# Mutating a minibinder against a phasin family protein

The target was a phasin family protein.

Target sequence: MIKSFEDFQIVGKDNFDASVASVTAMTKGFQTMAAEMADYSRKALEESTKAVETVMAAKSVDKAVEAQQTFAKQAYEGYLGEMNKLGEIYLNAAKEAYKPFEAQLAQFNGKVAGK

Starting minibinder sequence: SKFKKKFAINRVRTNFHLPFELFVDVILQMAKSPGNPEIEAAGEAAVEEVEEIFEELMEEFEEKILSD

Co-folded model of the target and the binder:
Amino acid sequence: MIKSFEDFQIVGKDNFDASVASVTAMTKGFQTMAAEMADYSRKALEESTKAVETVMAAKSVDKAVEAQQTFAKQAYEGYLGEMNKLGEIYLNAAKEAYKPFEAQLAQFNGKVAGK
Amino acid sequence: SKFKKKFAINRVRTNFHLPFELFVDVILQMAKSPGNPEIEAAGEAAVEEVEEIFEELMEEFEEKILSD
Repeated sequence: MIKSFEDFQIVGKDNFDASVASVTAMTKGFQTMAAEMADYSRKALEESTKAVETVMAAKSVDKAVEAQQTFAKQAYEGYLGEMNKLGEIYLNAAKEAYKPFEAQLAQFNGKVAGK
Repeated sequence: SKFKKKFAINRVRTNFHLPFELFVDVILQMAKSPGNPEIEAAGEAAVEEVEEIFEELMEEFEEKILSD
């Protein structure tokens, strides 16, 4: 419990510091997601180039359709995998963003328990 | 031919359009969820960066296909 003006000032500063650290963690998380999306986009466009070349080289309509369907399935599975990766990056960033508040809460609970 | 290559490029652009917009929307929603304007701004900056990178990658892809 806050019991004095000095306790209020300490809690206010600690809350500000935790907020700054939390923003930093989330910002880093979003930067990691951006880098992952860029890497995914580069790889996906490389695979698309190969798929275009395969379809254009196909000797029959049946082979061209088969190549396109195989690419579409693989592209969809890659998309789902990327959604998973982005979700994991977000969850890790949220965990890191919560850590400063968790430490502040533990300190507050220790003060209460010690009283 | 060049027409076949342009049709292929347009097909690829269309296939990436929806997933890319979905990724952007997810990031923006995640950035808004905590209710912190600084976190929201960080998400918006990341989206802007990814949009610029994607445009550059698409241009590079088009040049590669058209030159070959």

All structures and binding effects described here came from computation rather than experiment.

## 1. Ile27Gly

Ile27, in the binder's first helix, rested against target Phe30, Met33 and Met37. With glycine there, the design was less likely to bind, by the model, and the starting sequence remained the current lead. No reliable complex was predicted, probably because glycine removed a hydrophobic side chain and loosened the helix.

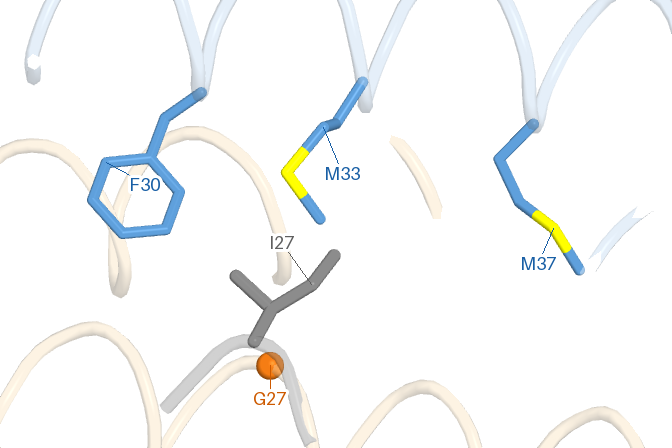
Ile27Gly beside target Phe30, Met33 and Met37, with the old side chain gray, the new residue orange and target residues blue. Dashes in these pictures mark polar contacts in a single prediction; the discussion ignores those that don't recur across predictions.

## 2. Ala46Val

Ala46, in the binder's second helix, lay against target Phe30. The mutation was expected to reduce affinity and was dropped. The variant could not be placed on the target with confidence. Valine's branched side chain may have been too bulky so close to the aromatic ring.

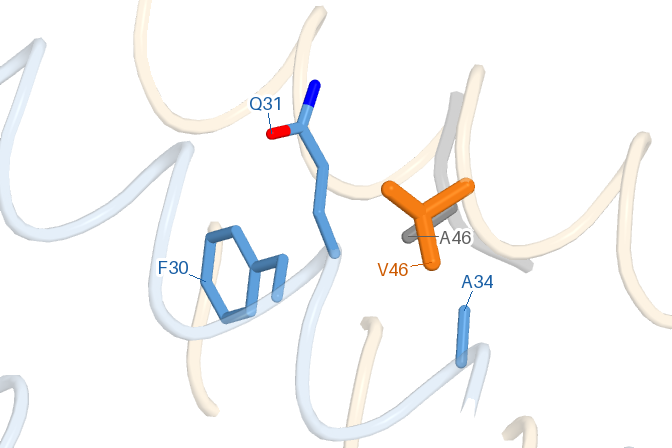
Ala46Val with target Phe30, Gln31 and Ala34.

## 3. Arg11Tyr + Phe23Val

In the binder's first helix, Arg11 only grazed target Gln68, while Phe23 contacted target Met37, Tyr40, Tyr79, Glu82, Met83 and Leu86. Together the mutations were expected to enhance affinity, and this design became the current lead.

Tyr11 met target Ala51, Val52, Val55 and Gln68, hydrogen bonding to the last. Val23 kept the old contacts except target Tyr40 and Leu86. Binder Phe7 also reached target Val52, Val55 and Met56, though some contacts elsewhere lapsed. Better coverage of this nonpolar patch may have helped, but neither mutation was tested alone.

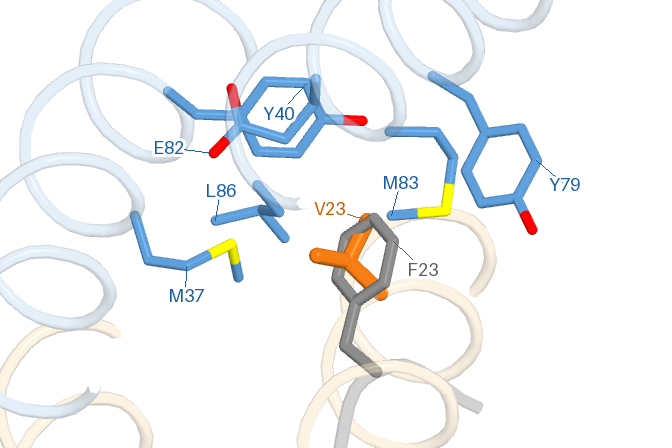
Phe23Val among target Met37, Tyr40, Tyr79, Glu82, Met83 and Leu86.

## 4. Gly43Glu

Gly43, in the binder's second helix, made only faint contact with target Phe30. By the model, glutamate made binding far less likely, so glycine stayed. No dependable bound structure emerged. A long, charged side chain probably fitted poorly beside the hydrophobic ring.

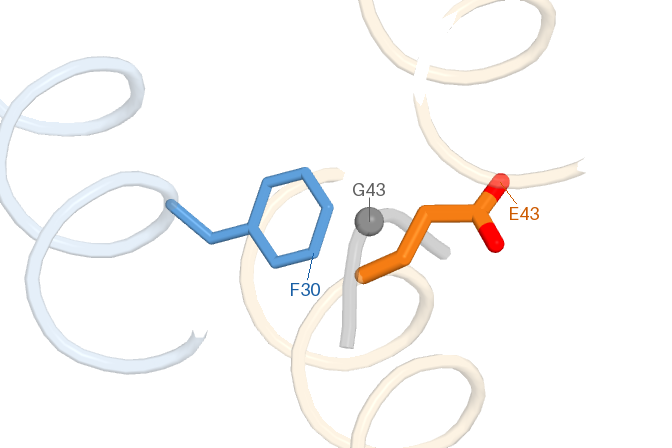
Gly43Glu next to target Phe30.

## 5. Tyr11Ile

Binder Tyr11 touched target Ala51, Val52 and Val55 and hydrogen bonded to Gln68. Isoleucine was expected to enhance affinity and joined Val23 in the current lead.

Ile11 sat against target Val52 and Val55, without the hydrogen bond. Binder Asn15, Pro19 and Leu57 gained target Ala75, Tyr79 and Leu45, respectively, while binder Phe7 and Val12 lost contacts. A compact aliphatic group seemingly suited the valines and let the rest of the helix settle.

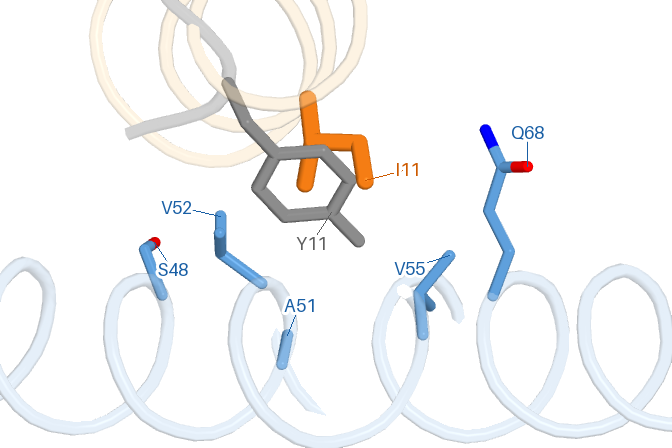
Tyr11Ile with target Ala51, Val52, Val55 and Gln68.

## 6. Pro19Gln

Pro19, within the binder's first helix, leaned on target Tyr79. A large reduction in affinity was expected from glutamine, and the current lead stood. Gln19 traded that contact for a hydrogen bond to target Tyr40, and binder Ile11 left target Val52 and Val55. Proline often bends a helix, and such a bend may have kept this one aligned with the target.

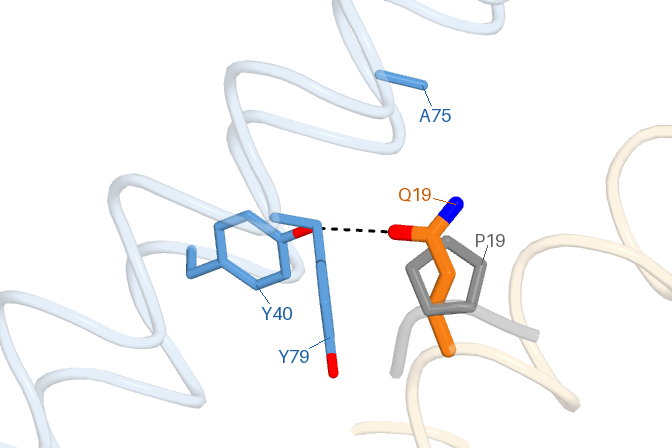
Pro19Gln near target Tyr40, Ala75 and Tyr79.

## 7. Val50Leu

Val50, in the binder's second helix, contacted target Ala34 and Met37. The leucine variant was much less likely to bind, by the model, and was set aside. Leu50 kept those partners and added target Ala38, but binder Ile27 lost target Leu86. The longer side chain may have wedged apart closely fitted helices.

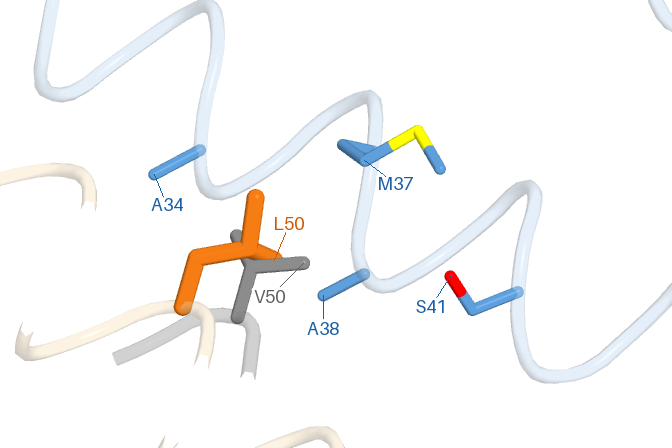
Val50Leu facing target Ala34, Met37, Ala38 and Ser41.

## 8. Val50Glu

Binder Val50, still against target Ala34 and Met37, was next changed to glutamate. This was expected to reduce affinity sharply, and valine was retained. Glu50 held both contacts and reached target Ala38, hydrogen bonding to its backbone, while binder Ile53 lost that alanine. Since leucine also fared badly, excess length seemed the shared problem, with burial of an acidic group a possible further cost.

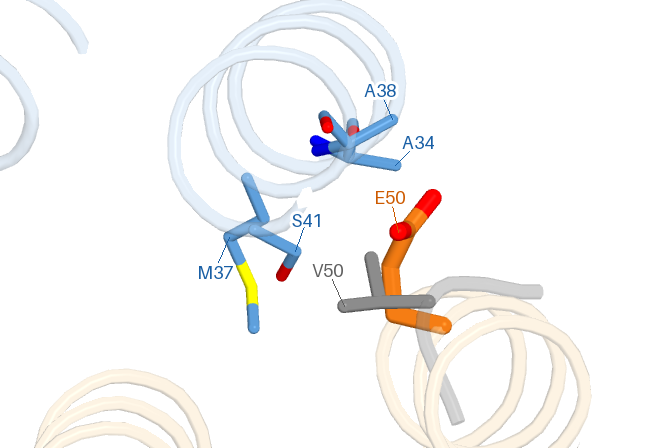
Val50Glu facing target Ala34, Met37, Ala38 and Ser41.

## 9. Ala8Leu

Ala8, early in the binder's first helix, touched target Val52. The model made the leucine variant less likely to bind, and it was not kept. Leu8 spread over target Val52, Val55 and Met56, but binder Ile11 lost both valines and binder Phe7 lost target Val55. The larger residue apparently displaced its own neighbors.

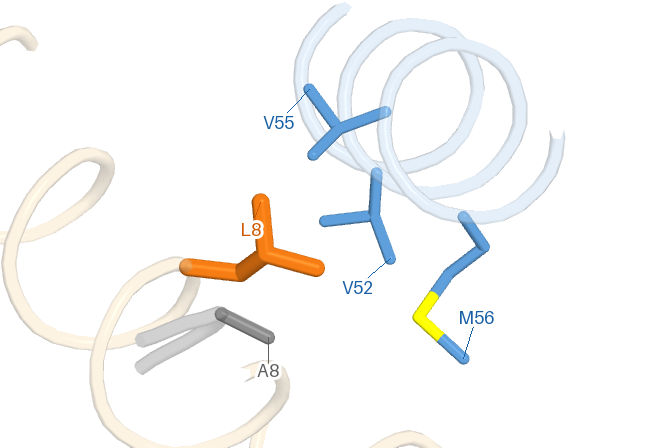
Ala8Leu with target Val52, Val55 and Met56.

## 10. Glu49Ile

Glu49, in the binder's second helix, just brushed target Ala34. Expected affinity was essentially unchanged with isoleucine, and the current lead kept glutamate. Ile49 found no consistent partner on the target, suggesting that the position was too peripheral for added hydrophobicity to matter.

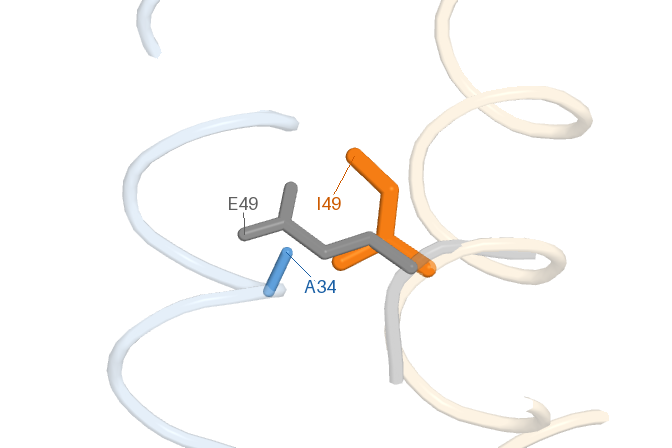
Glu49Ile near target Ala34.

## 11. Phe16Tyr + Ala46Phe

Phe16, in the binder's first helix, lay on target Ser41, Ala44 and Leu45, and Ala46, in the second, on target Phe30. The double mutant was far less likely to bind, by the model, and was discarded.

Tyr16 kept target Ala44 but otherwise shifted to Tyr40, Phe71 and Ala75. Phe46 covered target Phe30, Met33, Ala34 and Met37. Binder Lys4 gained hydrogen bonds to the target backbone, yet binder Ile11 lost target Val52 and Val55. Bulk at position 46 was a plausible cause, given step 2, although the tyrosine could also have contributed.

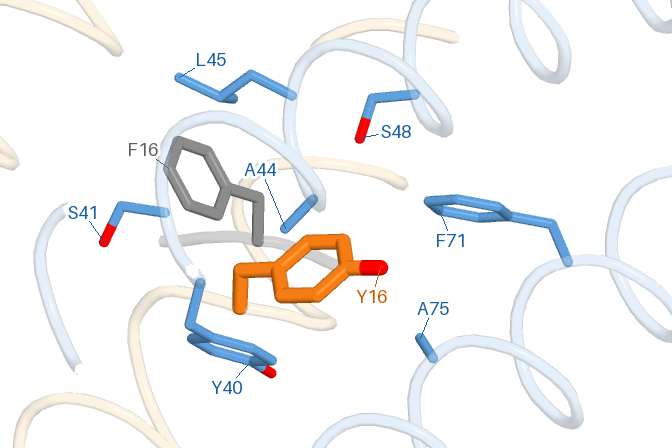
Phe16Tyr among target Tyr40, Ser41, Ala44, Leu45, Phe71 and Ala75.

## 12. Phe20Tyr + Leu22Ile

In the binder's first helix, Phe20 contacted target Met37 and Leu22 contacted target Tyr79. The pair was expected to reduce affinity, so neither was carried forward. Tyr20 still met the methionine, but Ile22 hardly reached the tyrosine, and binder Ile11 exchanged target Val52 for Gln68 and Phe71. Looser packing may have been responsible, though the step did not separate the mutations.

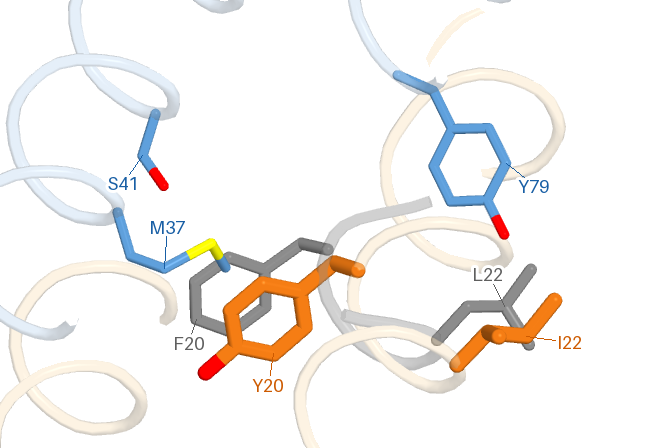
Phe20Tyr + Leu22Ile with target Met37, Ser41 and Tyr79.

## 13. Ile53Val

Ile53, in the binder's second helix, sat against target Ala38. With valine, binding was more likely, by the model, and the variant became the current lead. Val53 preserved the contact, while binder Ile11 gained target Gln68 and binder Met30 gained target Leu86. Trimming the side chain perhaps let the helices seat more closely, but the local contact alone did not explain the gain.

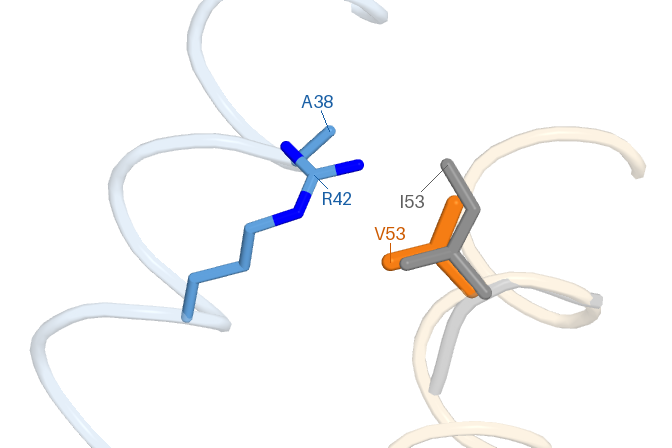
Ile53Val beside target Ala38 and Arg42.

## 14. Ile11Tyr

Binder Ile11 now touched target Val52, Val55 and Gln68. Restoring tyrosine was expected to reduce affinity, and isoleucine stayed. Tyr11 regained target Ala51 and the hydrogen bond to Gln68, but binder Asn15 and Pro19 lost target Ala75 and Tyr79, respectively. This mirrored step 5 and suggested that the ring won local contacts at the expense of fit farther along the helix.

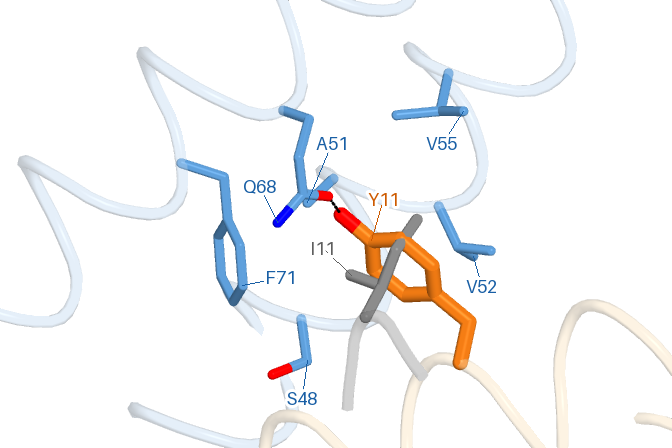
Ile11Tyr with target Ala51, Val52, Val55 and Gln68.

## 15. Pro19Gln

Binder Pro19, resting on target Tyr79, was mutated again, this time with binder Val53 present. The design was much less likely to bind, by the model, and proline was kept. Gln19 maintained the tyrosine contact here, yet binder Ile11 again lost target Val52 and Val55. That repeated distant loss pointed to proline's influence on backbone shape.

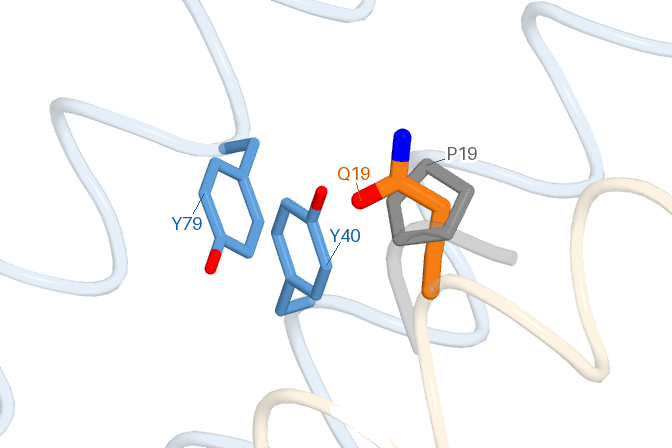
Pro19Gln near target Tyr40 and Tyr79.

## 16. Phe20Asp + Ala31Asn

Along the binder's first helix, Phe20 touched target Met37 and Ala31 touched target Phe30. These mutations were expected to reduce affinity greatly and were dropped. The prediction gave no trustworthy arrangement of the chains. Both put polar groups against hydrophobic partners, where shedding water is costly, so either could have been responsible.

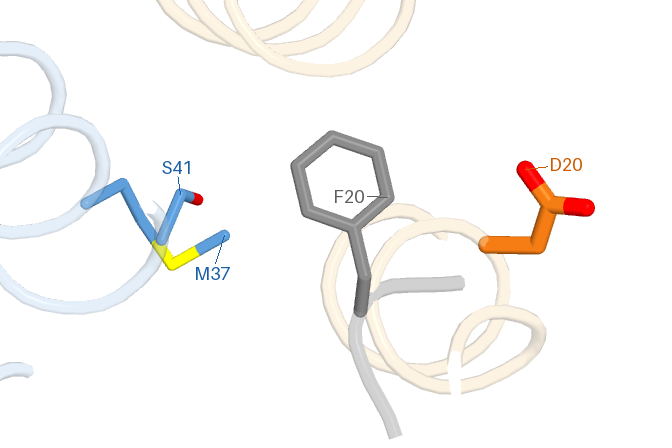
Phe20Asp, overlaid on the earlier design's pose, with target Met37 and Ser41.

## 17. Phe20Met + Ile39Val

Binder Phe20 lay against target Met37, and Ile39, early in the binder's second helix, against target Val23, Met26 and Phe30. By the model, the pair left the design far less likely to bind, and the current lead was unchanged.

Met20 contacted target Met37 and Tyr40, while Val39 kept target Val23 and Met26 but no longer reached Phe30. Binder Ile11 lost target Val52 and Val55. Either a more flexible residue at position 20 or thinner packing at position 39 might have unsettled the interface.

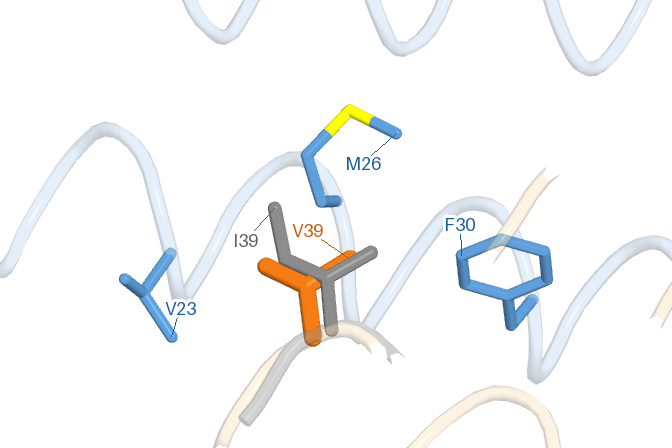
Ile39Val with target Val23, Met26 and Phe30.

## 18. Asn15Trp

Asn15, in the binder's first helix, hydrogen bonded to target Gln68 and touched Ala75. Tryptophan was expected to reduce affinity substantially and was not adopted. Trp15 lay on target Phe71, Ala72 and Ala75 without the hydrogen bond, and binder Ile11, Leu22 and Met30 lost target Val52, Tyr79 and Leu86, respectively. The large ring probably pushed the helix out of position.

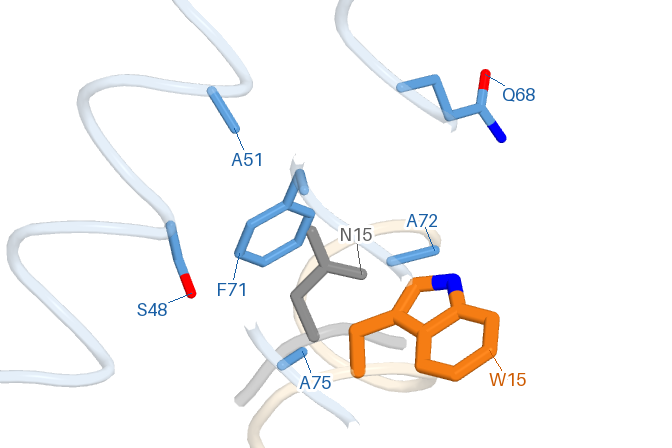
Asn15Trp among target Gln68, Phe71, Ala72 and Ala75.

## The final design and what the predictions favored

The best design came from step 13 and carried Arg11Ile + Phe23Val + Ile53Val. By the model, it was far more likely to bind than the starting design, and its interface was predicted with confidence.

Final sequence: SKFKKKFAINIVRTNFHLPFELVVDVILQMAKSPGNPEIEAAGEAAVEEVEEVFEELMEEFEEKILSD

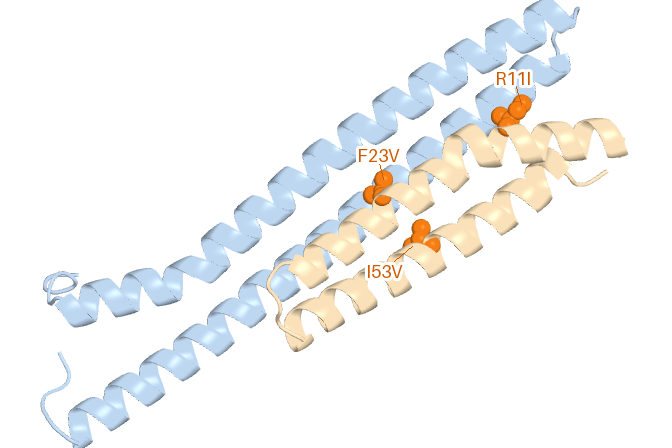
The final complex, with the target pale blue, the binder pale orange and side chains that differ from the start as orange spheres.

The predictions favored a long, mostly hydrophobic face built from both binder helices. At one end, binder Phe7, Ala8, Ile11 and Phe61 covered target Val52 and Val55, with alanine preferred to leucine at position 8 and isoleucine to tyrosine at position 11. In the middle, binder Phe16 and Leu57 lay on target Ser41 and Leu45, and binder Phe20, Leu22 and Val23 covered target Met37 and Tyr79, although the valine's own contribution was never isolated. Nearby, the model favored small, polar Asn15 and rigid Pro19 on the binder, along with short valines at positions 50 and 53 opposite target Ala34 and Ala38.

At the other end, target Phe30 was surrounded by binder Ile27, Met30, Ala31, Ile39 and Ala46. There the predictions favored a substantial hydrophobic side chain at binder position 27 and very small residues at 43 and 46.

They disfavored extra bulk at binder positions 8, 15, 46 and 50, charged groups facing nonpolar target surface, and glutamine in place of the proline. New contacts or hydrogen bonds at a mutated residue often came with losses elsewhere, especially between binder Ile11 and target Val52, so the favored side chains appeared to be those that let the whole face stay seated.